# Side-chain substitutions in a minibinder against a STAS/SEC14 domain-containing protein

A binder at this largely helical site must cover aliphatic and aromatic side chains while accommodating the glutamate, lysine and asparagines among them. The target was a STAS/SEC14 domain-containing protein from Hymenobacteraceae, and the binder a 79-residue minibinder. All structures and rankings here came from computation, not from measurement.

Target sequence: MQKKELKKANGDVYFEAERLPDNSYILINWIGTQTLESVVMGGNHVLAMLREKPCIAVINSNQELVGPWDVAVNYLANKWAPAAHALGLKYFAHIISPGIFGQRSFEQFEKSVLVPLTVKQFEGKPEAERWLSEQESINTL

Starting binder: NLKFDSPEEEIQFAIALAKSIFRGYVSGPQRPSFLALSDEEFAAVVAERLKQLVDFSPEAIAKAKVAILEQIREYKASQ

In silico complex, binder last:
């Protein structure tokens, strides 16, 4: 399984996405500063991955994110999330940004999502993975 | 593909995305090449990039192109 990278014009990677071998989730990593264009590019790629093979969960990491992404909240909450949910996404596990501005952008996103996508914030990937495991146990009962 | 609740919403999203594309061009390594274009040529380049990112209606593309043409002119005047 190969990781997808998207790069700025200067060659810096700003987005990574990788489907886990068992398709239990797609891992998304945002690196550095983002623009509306860069978020739309990354969001389009994840939607393409979901079209190719449905996946119930993403782990969306802002651990390497720098700065706010308020400019992209409307796109993510009102365009991307409904499209992803229609493709079978149920769980959006968010790993918090180390910076307060990125954290505040996520708060705006979480409040704005109107589809029945379950969104939850975590300090790191292990916590997010445990949460997704718990959702699988509950759903399979 | 993205769904819009109204033509006005679609137009506003297209304008916002066009401005993001424009800022990327003027802050990137090819800035001199883009600024050397006529305003109409530069706006057309932005409009073509919009089409590559989202399947916008022709009206949304046209309205975004008008908006970005104004922004290009203002930017060049401030340089």
């Amino acid at each position: 399984m190969q990781k997808k990278e998207l790069k700025k014009a200067n060659g810096d990677v700003y987005f990574e996405a990788e489907r886990l071998p068992d398709n239990s989730y797609i891992l998304i990593n945002w690196i550095g500063t983002q623009t509306l264009e860069s978020v739309v590019m990354g969001g389009n790629h994840v939607l393409a991955m979901l079209r190719e093979k449905p996946c119930i969960a993403v782990i969306n990491s802002n651990q390497e994110l720098v700065g706010p992404w308020d400019v992209a909240v409307n796109y993510l909450a009102n365009k991307w999330a409904p499209a992803a949910h229609a493709l079978g996404l149920k769980y959006f596990a968010h790993i918090i940004s180390p910076g307060i501005f990125g954290q505040r952008s996520f708060e705006q996103f979480e409040k704005s999502v109107l589809v029945p996508l379950t969104v939850k914030q975590f300090e790191g990937k292990p916590e997010a993975e445990r949460w997704l495991s718990e959702q699988e146990s509950i759903n399979t009962l | 593909n993205l769904k819009f609740d109204s033509p006005e919403e679609e137009i506003q999203f297209a304008i916002a995305l066009a401005k993001s594309i424009f800022r990327g061009y003027v802050s990137g390594p090819q800035r001199p090449s883009f600024l050397a274009l006529s305003d109409e040529e530069f706006a057309a380049v932005v409009a073509e990039r919009l089409k590559q990112l989202v399947d916008f209606s022709p009206e949304a593309i046209a309205k975004a192109k008008v908006a970005i043409l104004e922004q290009i002119r203002e930017y060049k005047a401030s340089q």

Each mutant was made from, and compared with, the working design, the highest-ranked binder at that point.

## Asn1Tyr

The binder's N-terminal Asn1 only grazed target Arg51. With tyrosine there, the mutant ranked lower. The ring brushed target Leu47, Arg51 and Ala83 without settling against them, perhaps burying too little surface to be useful.

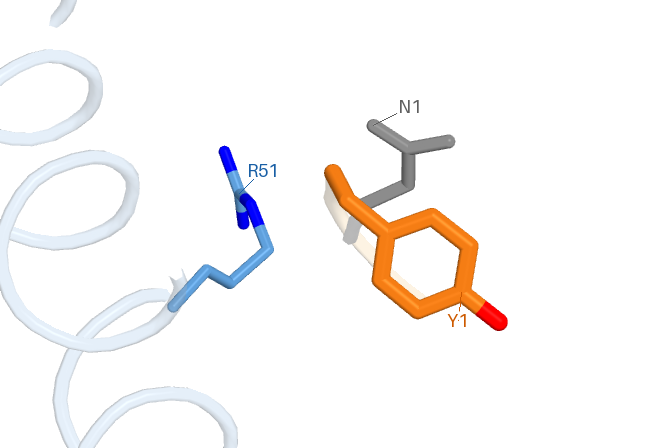
Asn1Tyr beside target Arg51, with the old side chain gray, the new one orange and the target's residues blue. Throughout, dashed lines are the polar contacts of just the one model drawn; only those that persist from model to model count as bonds in the text.

## Leu2Glu

Leu2, in the binder's N-terminal loop, rested against target Tyr75 and Lys79. Predicted binding was weaker with glutamate. Glu2 found no lasting partner, and the salt bridge from binder Glu9 to target Lys79 disappeared. A carboxylate probably could not replace leucine's nonpolar packing, even near a lysine.

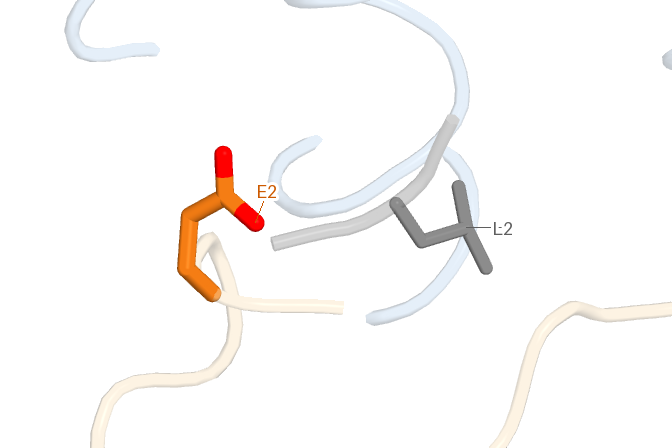
The Leu2Glu substitution in the binder.

## Leu17Tyr

In binder helix 1, Leu17 lay against target Leu36 and Glu37. The tyrosine mutant ranked far lower. It could not be placed reliably on the target, suggesting that the space fitted leucine's shape too closely to accept this replacement.

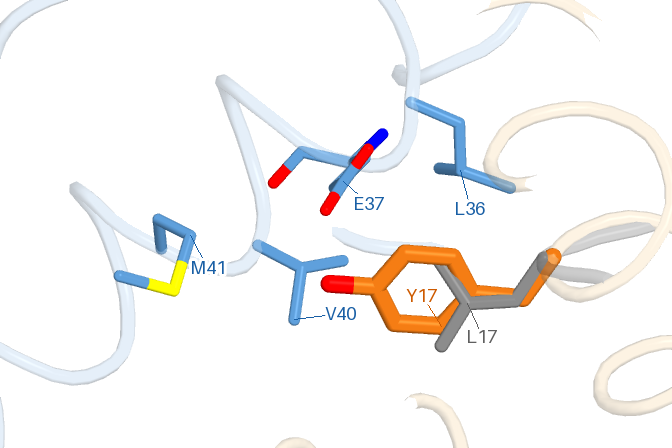
Leu17Tyr with target Leu36, Glu37, Val40 and Met41.

## Val54Met

Binder loop residue Val54 made marginal contact with target Val40. Methionine left predicted binding essentially unchanged and was not kept. The longer chain skimmed target Val40 and Asn44, apparently too lightly to matter.

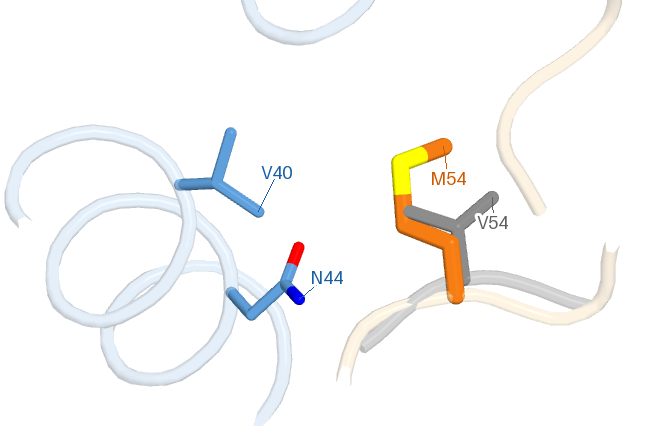
Val54Met with target Val40 and Asn44.

## Asp5Phe

Asp5, in the binder's N-terminal loop, had no persistent contact with the target. Phenylalanine made predicted binding stronger, and this mutant became the working design.

The ring lay against target Asn74 and Asn78, and binder Asp55 gained a salt bridge to target Lys79. Meanwhile, binder Glu9 lost its bridge to that lysine, and binder Leu2 left target Tyr75 and Lys79. Aromatic rings can stack against flat asparagine amides, so the new packing plausibly outweighed these losses, although the rearrangement may also have contributed.

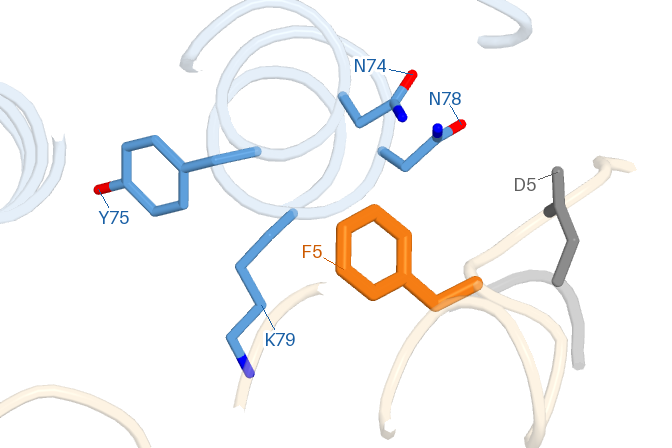
Asp5Phe with target Asn74, Tyr75, Asn78 and Lys79.

## Phe13Tyr

Phe13 of binder helix 1 nestled among target Leu36, Val40 and Tyr75. Tyrosine added only a hydroxyl, yet predicted binding was far weaker. No dependable binding geometry emerged. The hydroxyl may have crowded this hydrophobic patch, or been forced to shed water without gaining a hydrogen bond.

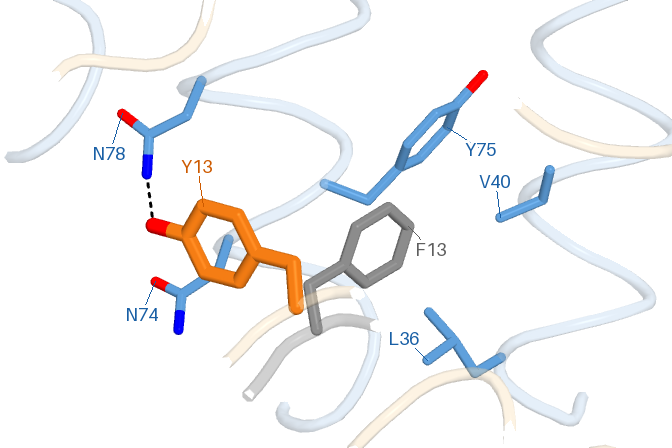
Phe13Tyr with target Leu36, Val40, Asn74, Tyr75 and Asn78.

## Ile21Arg

Further along binder helix 1, Ile21 pressed against target Glu37. Arginine ranked far lower, and the arrangement of the complex became uncertain. Although its charge complemented the glutamate, the position probably depended on the particular shape of isoleucine.

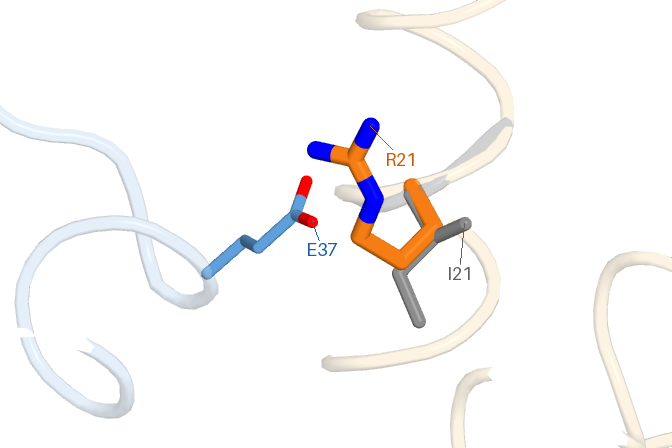
Ile21Arg with target Glu37.

## Ile21Leu

This substitution replaced the same binder isoleucine, next to target Glu37, with its isomer. Predicted binding was again far weaker, with no trustworthy placement. Leucine preserved size and hydrophobicity, so isoleucine's branching at the β-carbon appeared to matter.

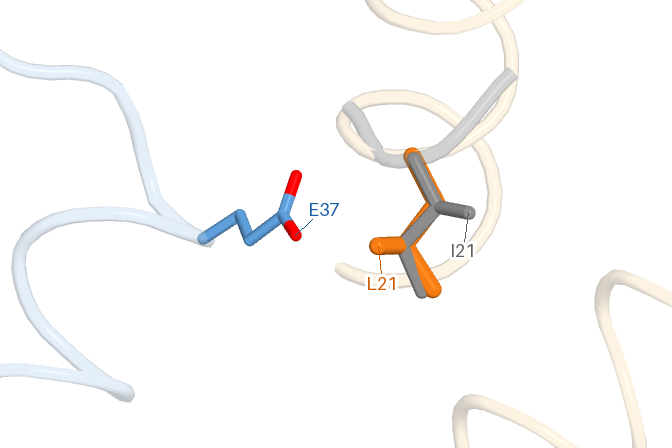
Ile21Leu with target Glu37.

## Ser20Gly

Ser20 in binder helix 1 formed a hydrogen bond to the backbone of target Glu37. The glycine mutant fell far below the working design and yielded no reliable complex. Removing the hydroxyl presumably cost an anchoring bond, and glycine's flexibility may also have loosened the helix.

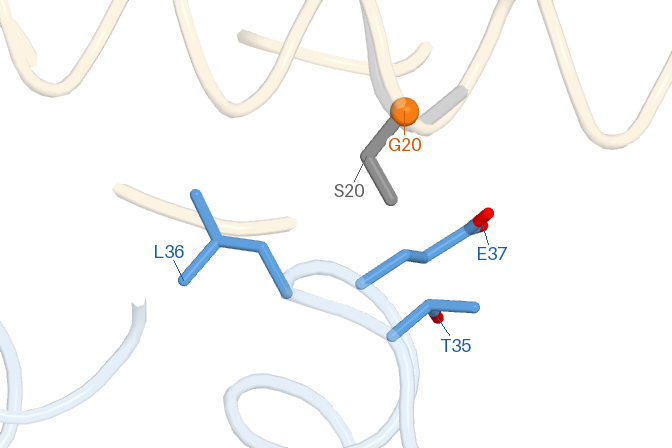
Ser20Gly with target Thr35, Leu36 and Glu37.

## Leu17Phe

In the working design, binder Leu17 contacted target Leu36, Glu37 and Val40. Phenylalanine gave much weaker predicted binding and left the binder's position unresolved. The earlier tyrosine result was therefore unlikely to reflect the hydroxyl alone, as both rings seemed to fit poorly.

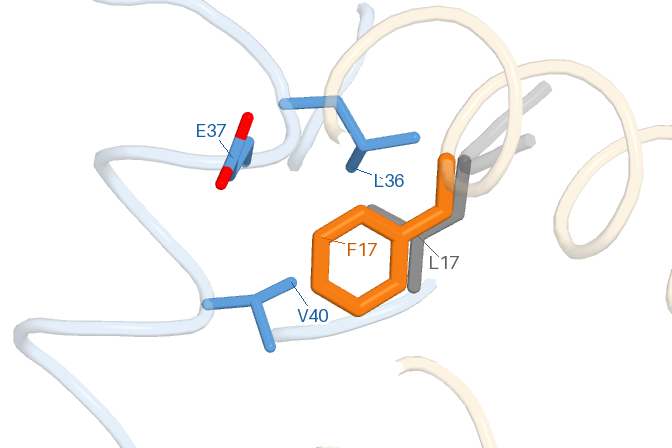
Leu17Phe with target Leu36, Glu37 and Val40.

## Leu17Ile

Isoleucine moved the branch point of binder Leu17, which faced target Leu36, Glu37 and Val40, without changing its volume. This mutant also ranked far lower and lacked a credible bound structure. Together, the three replacements suggested a requirement for leucine's shape, beyond size or hydrophobicity.

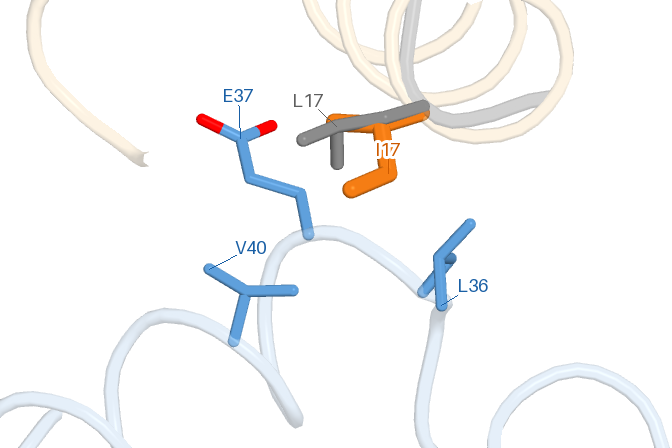
Leu17Ile with target Leu36, Glu37 and Val40.

## Phe4Met

Phe4, in the binder's N-terminal loop, leaned on target Pro82. The methionine mutant ranked about the same, and phenylalanine was retained. Met4 held no stable contact, and the bridge from binder Asp55 to target Lys79 was lost, implying that neither the ring contact nor the bridge was essential in this design.

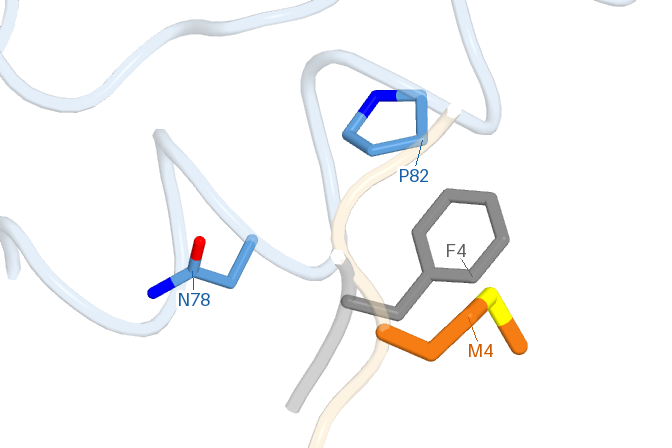
Phe4Met with target Asn78 and Pro82.

## Lys3Asp

Lys3, in the same binder loop, lay against target Leu114. Reversing its charge with aspartate produced a mutant that ranked higher and became the working design, now carrying Lys3Asp/Asp5Phe.

Asp3 itself made no sustained contact. Instead, binder Phe4 gained packing against target Leu114 and Val115, and binder Val54 against target Lys79, while binder Asp55 lost its bridge to that lysine. The benefit was probably indirect, with the loop presenting a ring instead of a lysine to the hydrophobic pair.

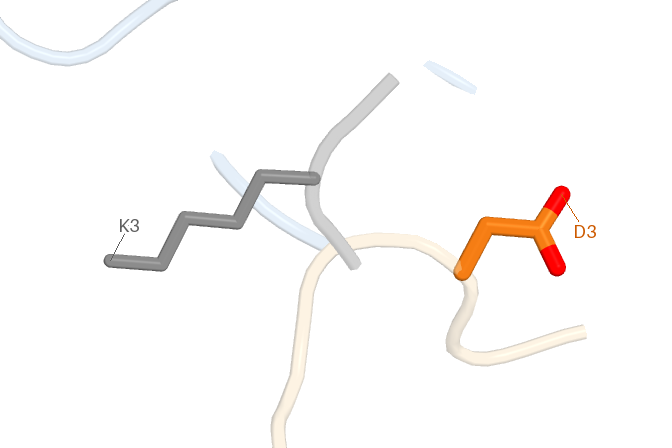
The Lys3Asp substitution in the binder.

## Ala16Lys

Ala16 of binder helix 1 lay just within reach of target Leu36. Predicted binding was comparable with lysine, which was not adopted. Contact with that leucine stayed slight, so the added length and charge may have pointed toward solvent.

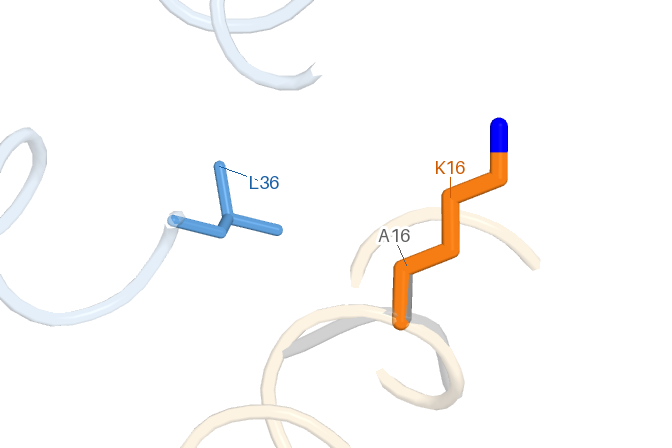
Ala16Lys with target Leu36.

## Ala47Val

Ala47, in binder helix 3, had no regular partner on the target. Valine made no appreciable difference to the ranking and was set aside. It likewise formed no lasting contact, consistent with a position outside the interface.

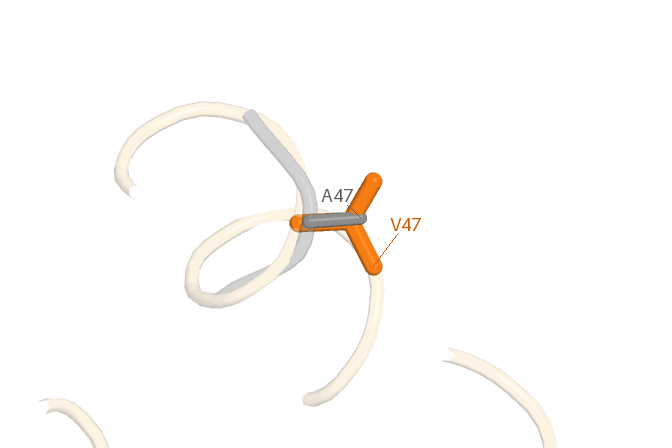
The Ala47Val substitution in the binder.

## Asn1Met

Binder Asn1 now made glancing contact with target Lys79. The methionine mutant ranked roughly level with the working design, so asparagine stayed. Met1 did not engage the target steadily, and the lost contact had probably contributed little.

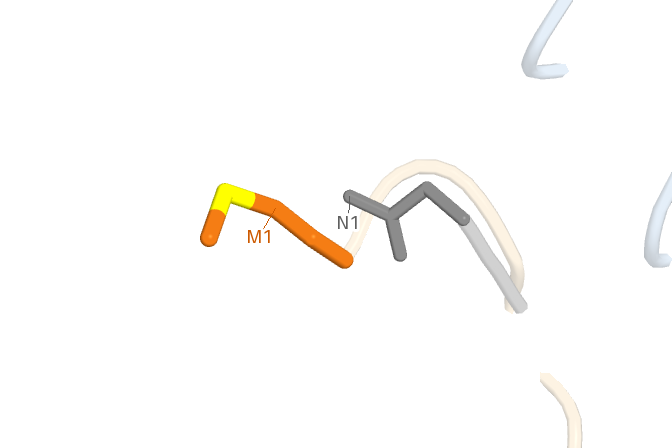
The Asn1Met substitution in the binder.

## Lys3Asp/Asp5Phe and the preferences of the site

The best design overall carried Lys3Asp/Asp5Phe. It ranked far higher than the starting binder, and its interface was predicted with confidence.

Final binder: NLDFFSPEEEIQFAIALAKSIFRGYVSGPQRPSFLALSDEEFAAVVAERLKQLVDFSPEAIAKAKVAILEQIREYKASQ

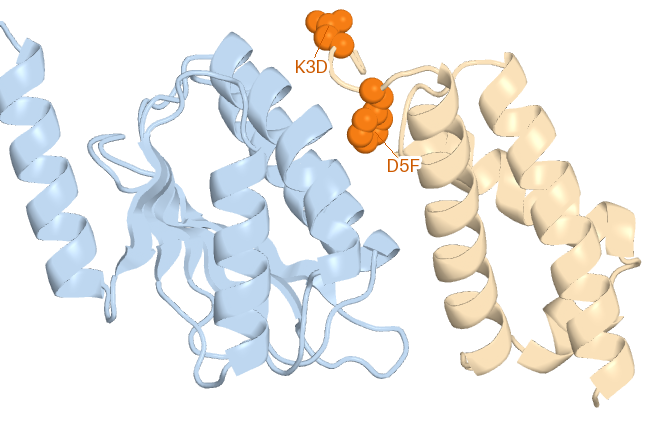
The final complex, with the target pale blue, the binder pale orange and the Lys3Asp/Asp5Phe side chains as orange spheres.

The predictions favored a closely fitted binder helix 1. This meant phenylalanine at position 13 against target Leu36, Val40 and Tyr75, and leucine at 17 against target Leu36, Glu37 and Val40. Target Glu37 also took a backbone hydrogen bond from serine at 20 and packing from β-branched isoleucine at 21. Binder Arg49 formed a salt bridge with that glutamate, binder Leu53 met target Met41 and Asn44, and binder Pro29 met target Ala9, but these three positions were not varied.

Gains came from the binder's N-terminal loop. There the predictions favored phenylalanine at position 5 against target Asn74 and Asn78, and aspartate over lysine at 3, with binder Phe4 covering target Asn78, Pro82, Leu114 and Val115. They disfavored tyrosine at binder position 1, glutamate at 2 and, most strongly, every substitution tried at 13, 17, 20 and 21, even an added hydroxyl or an exchange between leucine and isoleucine.